# Side-chain replacements in an antibody Fv against phage tail protein X

Near the amino terminus of phage tail protein X, a strand carries an arginine, whose long side chain ends in a positive charge and can donate several hydrogen bonds. The surrounding site includes two tryptophans, a pair of helical leucines and a proline-containing loop.

Target sequence: MRRVRSIAGDSVNLLLYRELECCDDASEQALWLLNPGLAEWGPVLPAGVWVALPEVDLKPVAPAPVSAWD

Starting Fv: VH: EVQLVESGGGLVQPGRSLRLSCTASGFTLKNTLMSWVRQAPGKGLEWVAEIILVGEFLHTEYAESVKGRFTISRDDSKSIVYLQMNSLRTEDTALYYCTRTETLHIIETTILTFYMDVWGKGTTVTVSS VL: DIQMTQSPSSVSASVGDRVTITCRASQSIDYNLNWYQQKPGKAPKLLIYAANRLQSGVPSRFSGSGSGTDFTLTISSLQPEDFASYFCQQAESDRYTFGGGTKVEME

Folding the sequences together gives this model.
Amino acid sequence: MRRVRSIAGDSVNLLLYRELECCDDASEQALWLLNPGLAEWGPVLPAGVWVALPEVDLKPVAPAPVSAWD
Amino acid sequence: EVQLVESGGGLVQPGRSLRLSCTASGFTLKNTLMSWVRQAPGKGLEWVAEIILVGEFLHTEYAESVKGRFTISRDDSKSIVYLQMNSLRTEDTALYYCTRTETLHIIETTILTFYMDVWGKGTTVTVSS
Amino acid sequence: DIQMTQSPSSVSASVGDRVTITCRASQSIDYNLNWYQQKPGKAPKLLIYAANRLQSGVPSRFSGSGSGTDFTLTISSLQPEDFASYFCQQAESDRYTFGGGTKVEME
């Protein structure tokens, strides 16, 4: 199970977005279920809190129009 | 009361297969991390595999010694965890325990900890020619 | 995988003795260390989690200490029911590993 450390000021949404490139309701609920007691930190995490991540299969994204500097 | 009951152990020849079952009662298997731990006769404890399903997200992991040969699975409607053991070897001979692994954030240390708070009585697997 | 080295492998002790068991991890595991007791013919039982937190129903004569790589289980005054094997276990990685065990036996 992948585990990561929070950065000061992280929310669950920000952490999910940064680490998994997703933040849908299903992933957020799974994160809360994987991390009993995490809510006691409140909505904003201090630095260095270990957080277990759900194993998300990133869905293929259709190629977007490519930016000029790819 | 929380209880885990293992079954399906027996005597089998090397190279054969066996399927263990762990029936859970007194708690909901969903969102609960479950594990298999084995103990060879007169030896210490060796973790074998773990499984958790949270929402639609499944996690499994295996000890290196069994990876590719063993498969952990679950049936939440029956409250059963399975261990399918293929290509059995004599070194797989052991008493196999089913465990519940609790997960907890410890605020004072910022760790996320895991501990096996419930154990079954085990089921014996003997692999011998 | 993280190696757990437990010592001693056995201890001969009498009722009332203070018993100390040590466990060393091959790399830092922070406070992610658990202790289990196993009596002959029985399943293991959780004693301590997160290095120093006593599981519910475990007598206060059991205590744990340490962090990082070096950990200690102490039984302050050995009771007859404490003759058993004791195992440490790291939970820092998903691939949990156990120490080799310490058998506490009557002198």

Residues are numbered sequentially along each chain, without an antibody numbering scheme. Binder residues carry the prefix VH or VL. All structures and effects come from comparing computed models, and none is measured. Each design is made from the best so far, the incumbent, and judged against it.

## VH L58R

In the presence of VH L58R, predicted binding appears unaffected. Leucine and arginine at this CDR-H2 position both merely graze target E55, so the new charge forms no salt bridge. VH H59 loses its hold on target E55, while VH F114 gains contact with target M1. The starting Fv remains the incumbent.

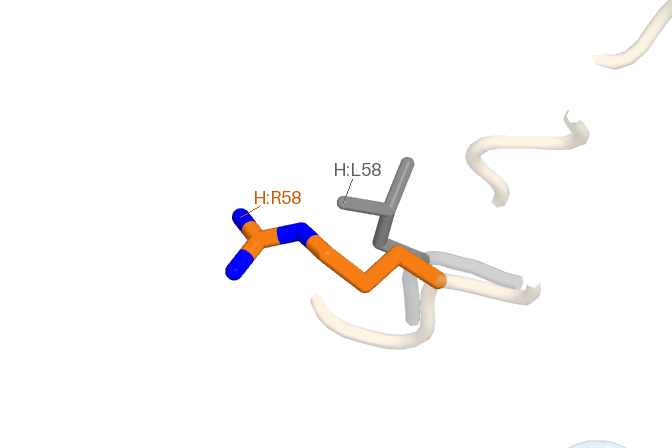
VH L58R is shown with the old binder laid onto the new pose, the old side chain gray and the new orange, and no target residue (blue in close-ups) near enough to draw. In every panel, a dashed line is a polar contact in that particular model; the description keeps to bonds found in a majority of the models.

## VH L112N

Set against the incumbent, the VH L112N variant is predicted to be inferior. The CDR-H3 leucine rests against target R3, W50 and A52. Polar asparagine probably suits this largely nonpolar patch less well, although the variant cannot be placed reliably.

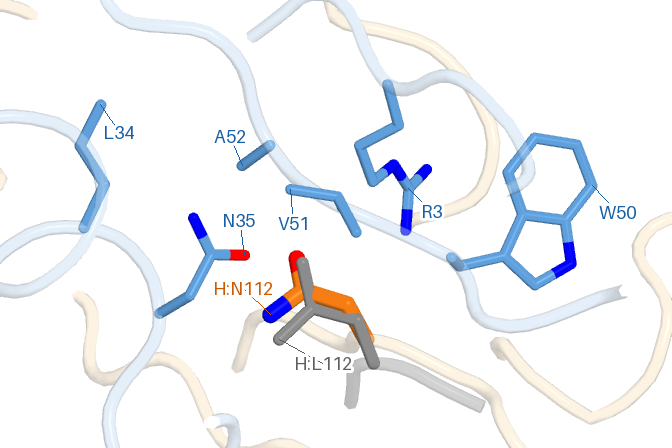
VH L112N is shown with target R3, L34, N35, W50, V51 and A52.

## VH N31D and VH I52T

For the variant carrying VH N31D and VH I52T, the modelled interface binds far worse. Originally, VH N31 in CDR-H1 meets target L33, and VH I52 in CDR-H2 meets target L34. Adding charge and polarity beside these helical leucines is plausibly costly, but the new pose is uncertain and neither replacement can be blamed alone.

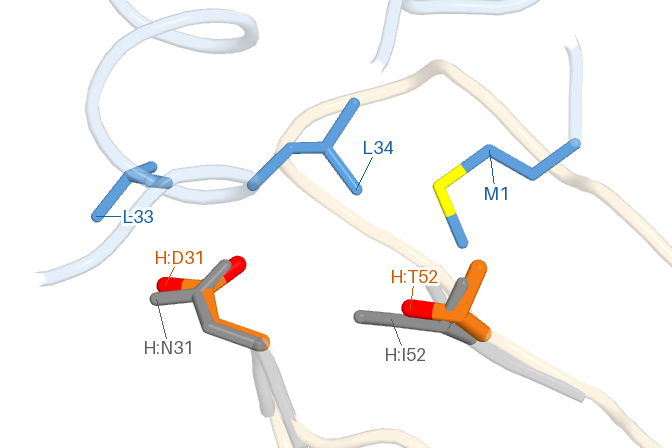
VH N31D and VH I52T are laid onto the earlier pose beside target M1, L33 and L34.

## VL S93T

The prediction marks VL S93T as probably a neutral change. Serine and threonine at this CDR-L3 position both only brush target R3, leaving the added methyl group little to do. Elsewhere, VH I52 loses contact with target L34. The replacement is not kept.

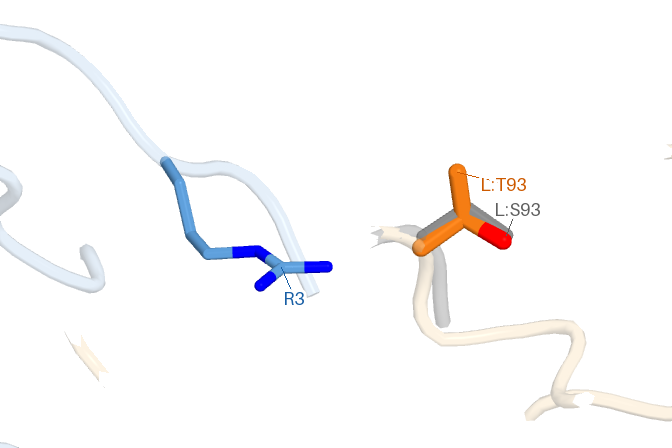
VL S93T is shown with target R3.

## VH H105W

Predicted binding with VH H105W worsens. The CDR-H3 histidine lies along target N35, P36, G37 and L38, hydrogen bonding to N35 and to the backbones of P36 and W50. Tryptophan may be too bulky to preserve this arrangement, though its own placement is unresolved.

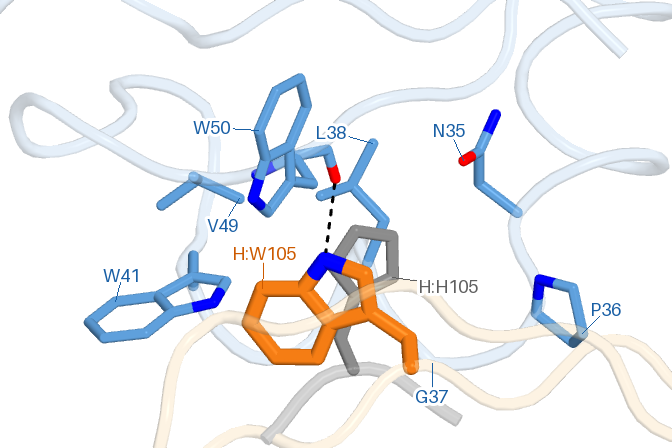
VH H105W is shown with target N35, P36, G37, L38, W41, V49 and W50.

## VH H105L

In the presence of VH H105L, computed binding appears greatly diminished, and no dependable pose emerges. Leucine is close to histidine in size, but its side chain cannot form hydrogen bonds. Together with the tryptophan result, this suggests that the target loop favors a compact, polar ring.

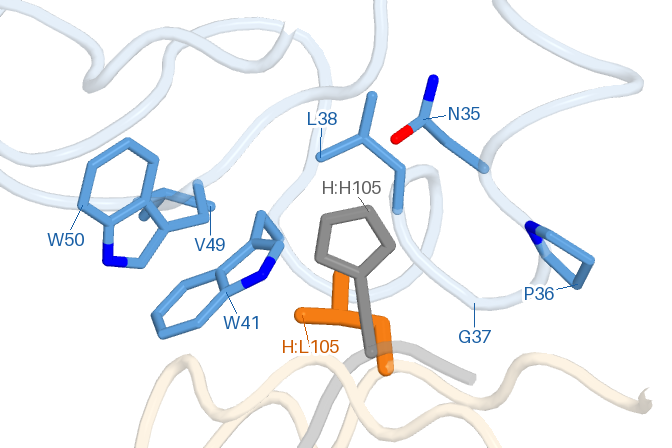
VH H105L is laid onto the earlier pose among target N35, P36, G37, L38, W41, V49 and W50.

## VH I52L and VH L112Y

Compared with the incumbent, the variant combining VH I52L and VH L112Y is predicted to be far inferior. The first replacement shifts a branch point beside target L34, and the second introduces a large ring where leucine meets target R3, W50 and A52. Either could spoil the fit, and the model is too uncertain to say which.

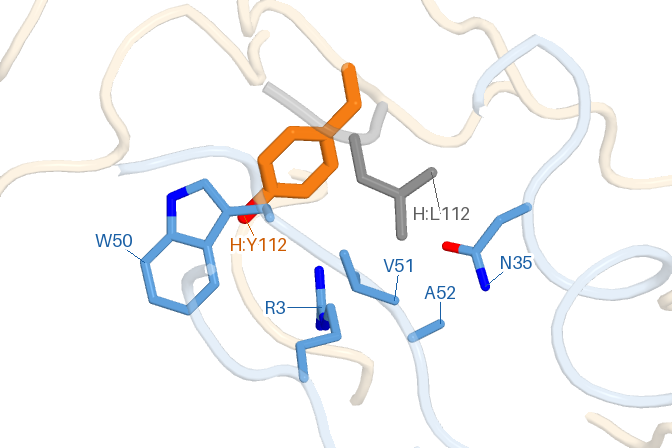
VH L112Y is laid onto the earlier pose beside target R3, N35, W50, V51 and A52.

## VH L112A

For the VH L112A variant, the interface is expected to bind worse. Its geometry is unsettled, but alanine is presumably too short to cover target W50 and A52 as leucine does. Taken with the asparagine result, this suggests that both size and nonpolar character matter here.

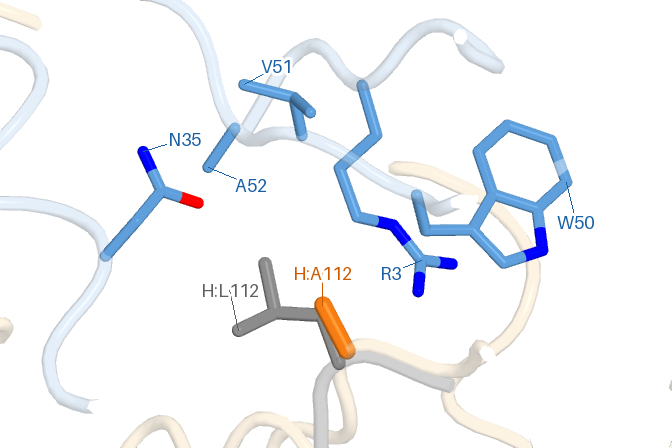
VH L112A is shown with target R3, N35, W50, V51 and A52.

## VL E92V and VL S93Y

By prediction, VL E92V with VL S93Y probably makes a much worse binder. In the incumbent, the backbone of VL E92 hydrogen bonds to target R3, which VL S93 scarcely reaches. Removing an acid near the arginine or crowding CDR-L3 could be responsible, but there is no trustworthy new pose to decide the matter.

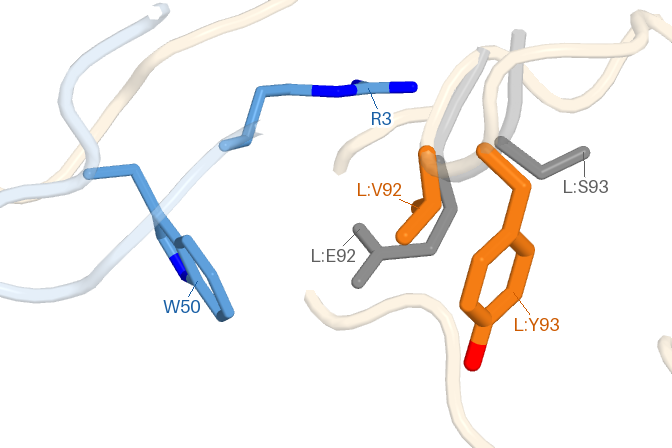
VL E92V and VL S93Y are laid onto the earlier pose beside target R3 and W50.

## VH T110G and VL D94N

Predicted binding with VH T110G and VL D94N holds. In CDR-H3, glycine keeps the backbone hydrogen bond with target W50 but gives up packing against W41 and V49. In CDR-L3, asparagine still touches target M1 but loses the hydrogen bond to its backbone and the salt bridge to R3. VH H105 also loses its bond to target N35. The contacts do not explain why these losses are tolerated, and the incumbent stays.

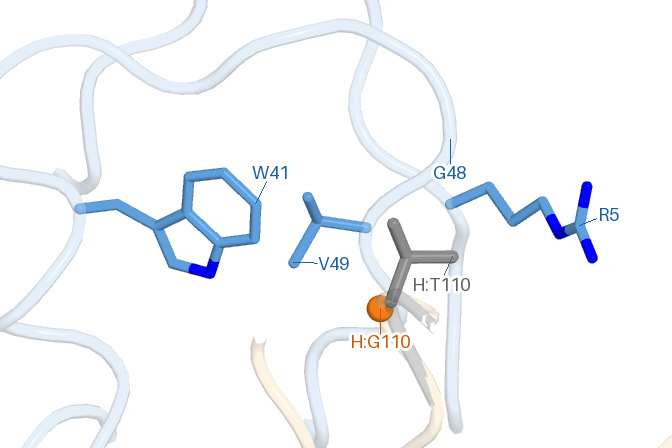
VH T110G is shown with target R5, W41, G48 and V49.

## VH T103P and VH T110V

In the presence of VH T103P and VH T110V, predicted binding appears greatly enhanced, and this design becomes the incumbent. Like the threonines they replace, proline meets target P36 and valine meets target W41 and V49, although valine lacks the backbone bond with W50. Proline may stiffen CDR-H3, and valine offers a nonpolar surface a methyl in place of a hydroxyl, but their contributions cannot be separated.

Elsewhere, VH L104 gains contact with target P36, VH L33 settles against target M1, and VH E50 bonds to that methionine's backbone. VH N31 loses its packing with target L33, and VH H59 releases target E55.

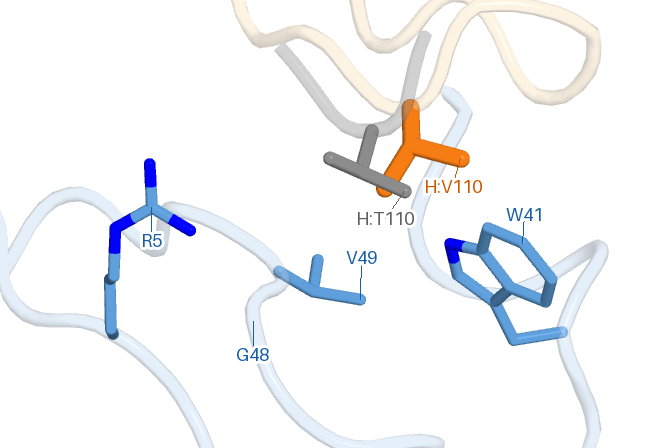
VH T110V is shown with target R5, W41, G48 and V49.

## VH I107Y and VL A91W

Set against the new incumbent, the variant with VH I107Y and VL A91W has far inferior predicted binding. The CDR-H3 isoleucine lies against target E40 and W41, while the backbone of the CDR-L3 alanine bonds to target R3. Either large aromatic replacement might crowd the interface, but their contacts cannot be assigned with confidence.

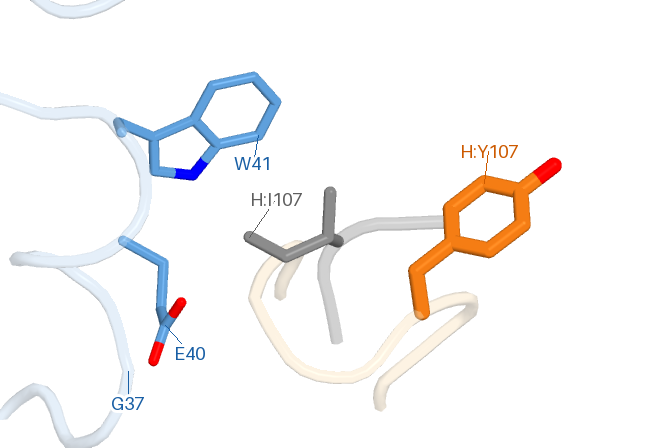
VH I107Y is shown with target G37, E40 and W41.

## VH H105L and VL Y96Q

For the variant with VH H105L and VL Y96Q, the modelled interface binds far worse and has no well-defined arrangement. VL Y96 in CDR-L3 only skims target R3, whereas VH H105 still hydrogen bonds to target N35. Given its earlier effect alone, VH H105L could account for the loss, leaving the glutamine's effect unknown.

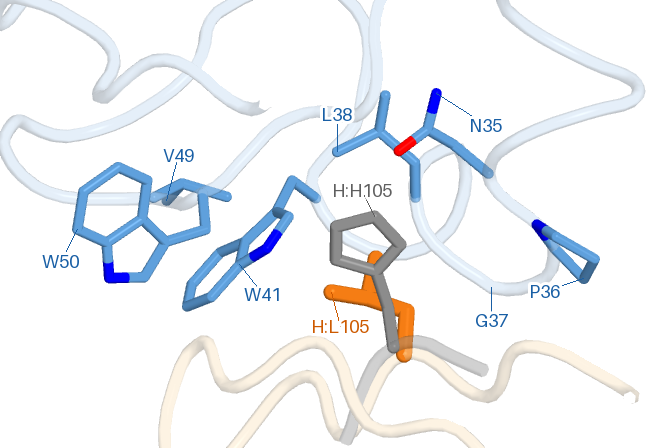
VH H105L is laid onto the earlier pose among target N35, P36, G37, L38, W41, V49 and W50.

## VL A91D

The prediction marks the VL A91D variant as probably a better binder, and it becomes the incumbent. Aspartate keeps alanine's backbone hydrogen bond to target R3, so the contacts alone do not explain the gain. A small acid near the arginine may add electrostatic attraction, although no salt bridge from it appears.

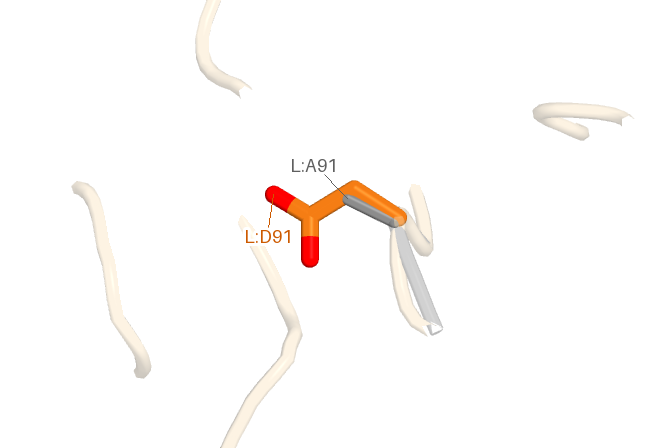
VL A91D is shown with the old binder laid onto the new pose and no target residue near enough to draw.

## VH N31V and VH I107Y

Computed binding with VH N31V and VH I107Y worsens. Valine, like asparagine, hardly reaches target L33, and tyrosine retains isoleucine's contacts with target E40 and W41, so no lost contact explains the decline. Both designs containing VH I107Y fare poorly, which casts suspicion on the ring, but neither isolates it.

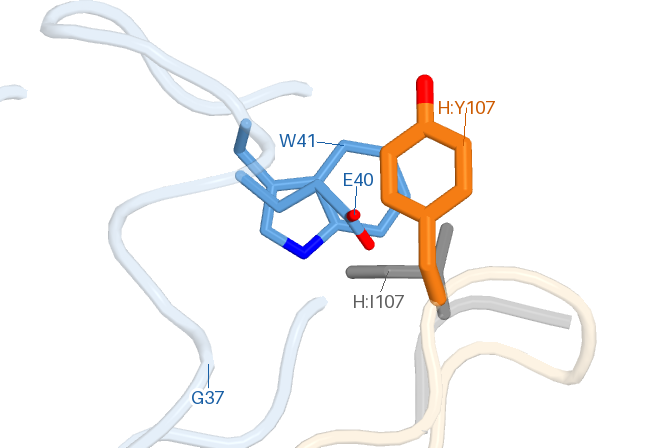
VH I107Y is shown beside target G37, E40 and W41.

## VH L33I and VH V54I

In the presence of VH L33I and VH V54I, predicted binding appears unaffected. The CDR-H1 residue still meets target M1, and the CDR-H2 residue still covers target A30, L33 and L34, as suits conservative aliphatic exchanges. Hydrogen bonding to the target M1 backbone passes from VH E50 to VH H59 and VL D94. The incumbent stays.

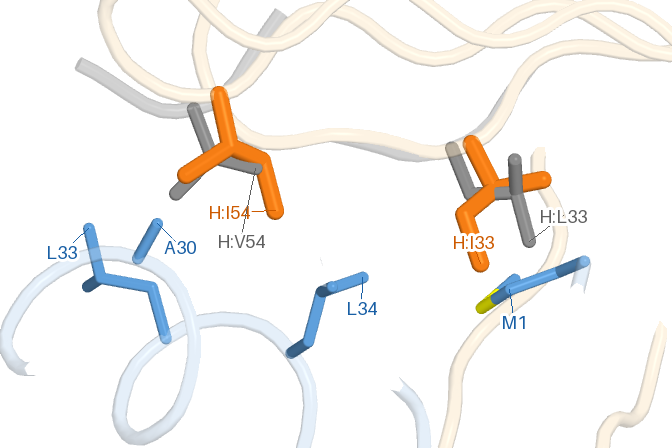
VH L33I and VH V54I are shown with target M1, A30, L33 and L34.

## VH T103P, VH T110V and VL A91D together

The best design overall carries these three replacements. Its interface is confidently modelled, and it is predicted to bind far better than the starting Fv.

Final Fv: VH: EVQLVESGGGLVQPGRSLRLSCTASGFTLKNTLMSWVRQAPGKGLEWVAEIILVGEFLHTEYAESVKGRFTISRDDSKSIVYLQMNSLRTEDTALYYCTRTEPLHIIETVILTFYMDVWGKGTTVTVSS VL: DIQMTQSPSSVSASVGDRVTITCRASQSIDYNLNWYQQKPGKAPKLLIYAANRLQSGVPSRFSGSGSGTDFTLTISSLQPEDFASYFCQQDESDRYTFGGGTKVEME

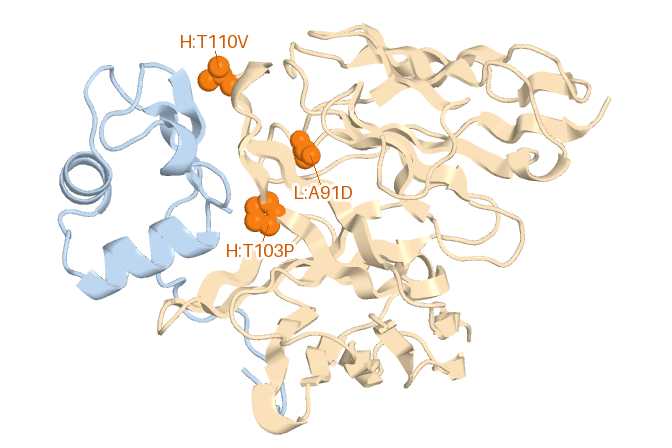
The whole final complex shows the target in pale blue, the binder in pale orange and the side chains that differ from the start as orange spheres.

The predictions favor an interface built around CDR-H3. The clearest preferences are histidine at VH 105, hydrogen bonding to target N35 and P36, and leucine at VH 112, covering target W50 and A52. Proline at VH 103 and valine at VH 110 are favored as a pair, while VH I107 rests against target E40 and W41.

In CDR-H2, nonpolar VH I52, V54 and F57 cover the target's helical face, though the phenylalanine is never varied. The backbones of VL 91 to 93 hydrogen bond to target R3, and a small acidic side chain is favored at VL 91.

The predictions disfavor leucine or tryptophan at VH 105 and a shortened or polar side chain at VH 112. With less certainty, because the evidence comes from paired replacements, they also argue against added polarity facing target L33 and L34, and against large aromatic rings at VH 107, VH 112, VL 91 and VL 93.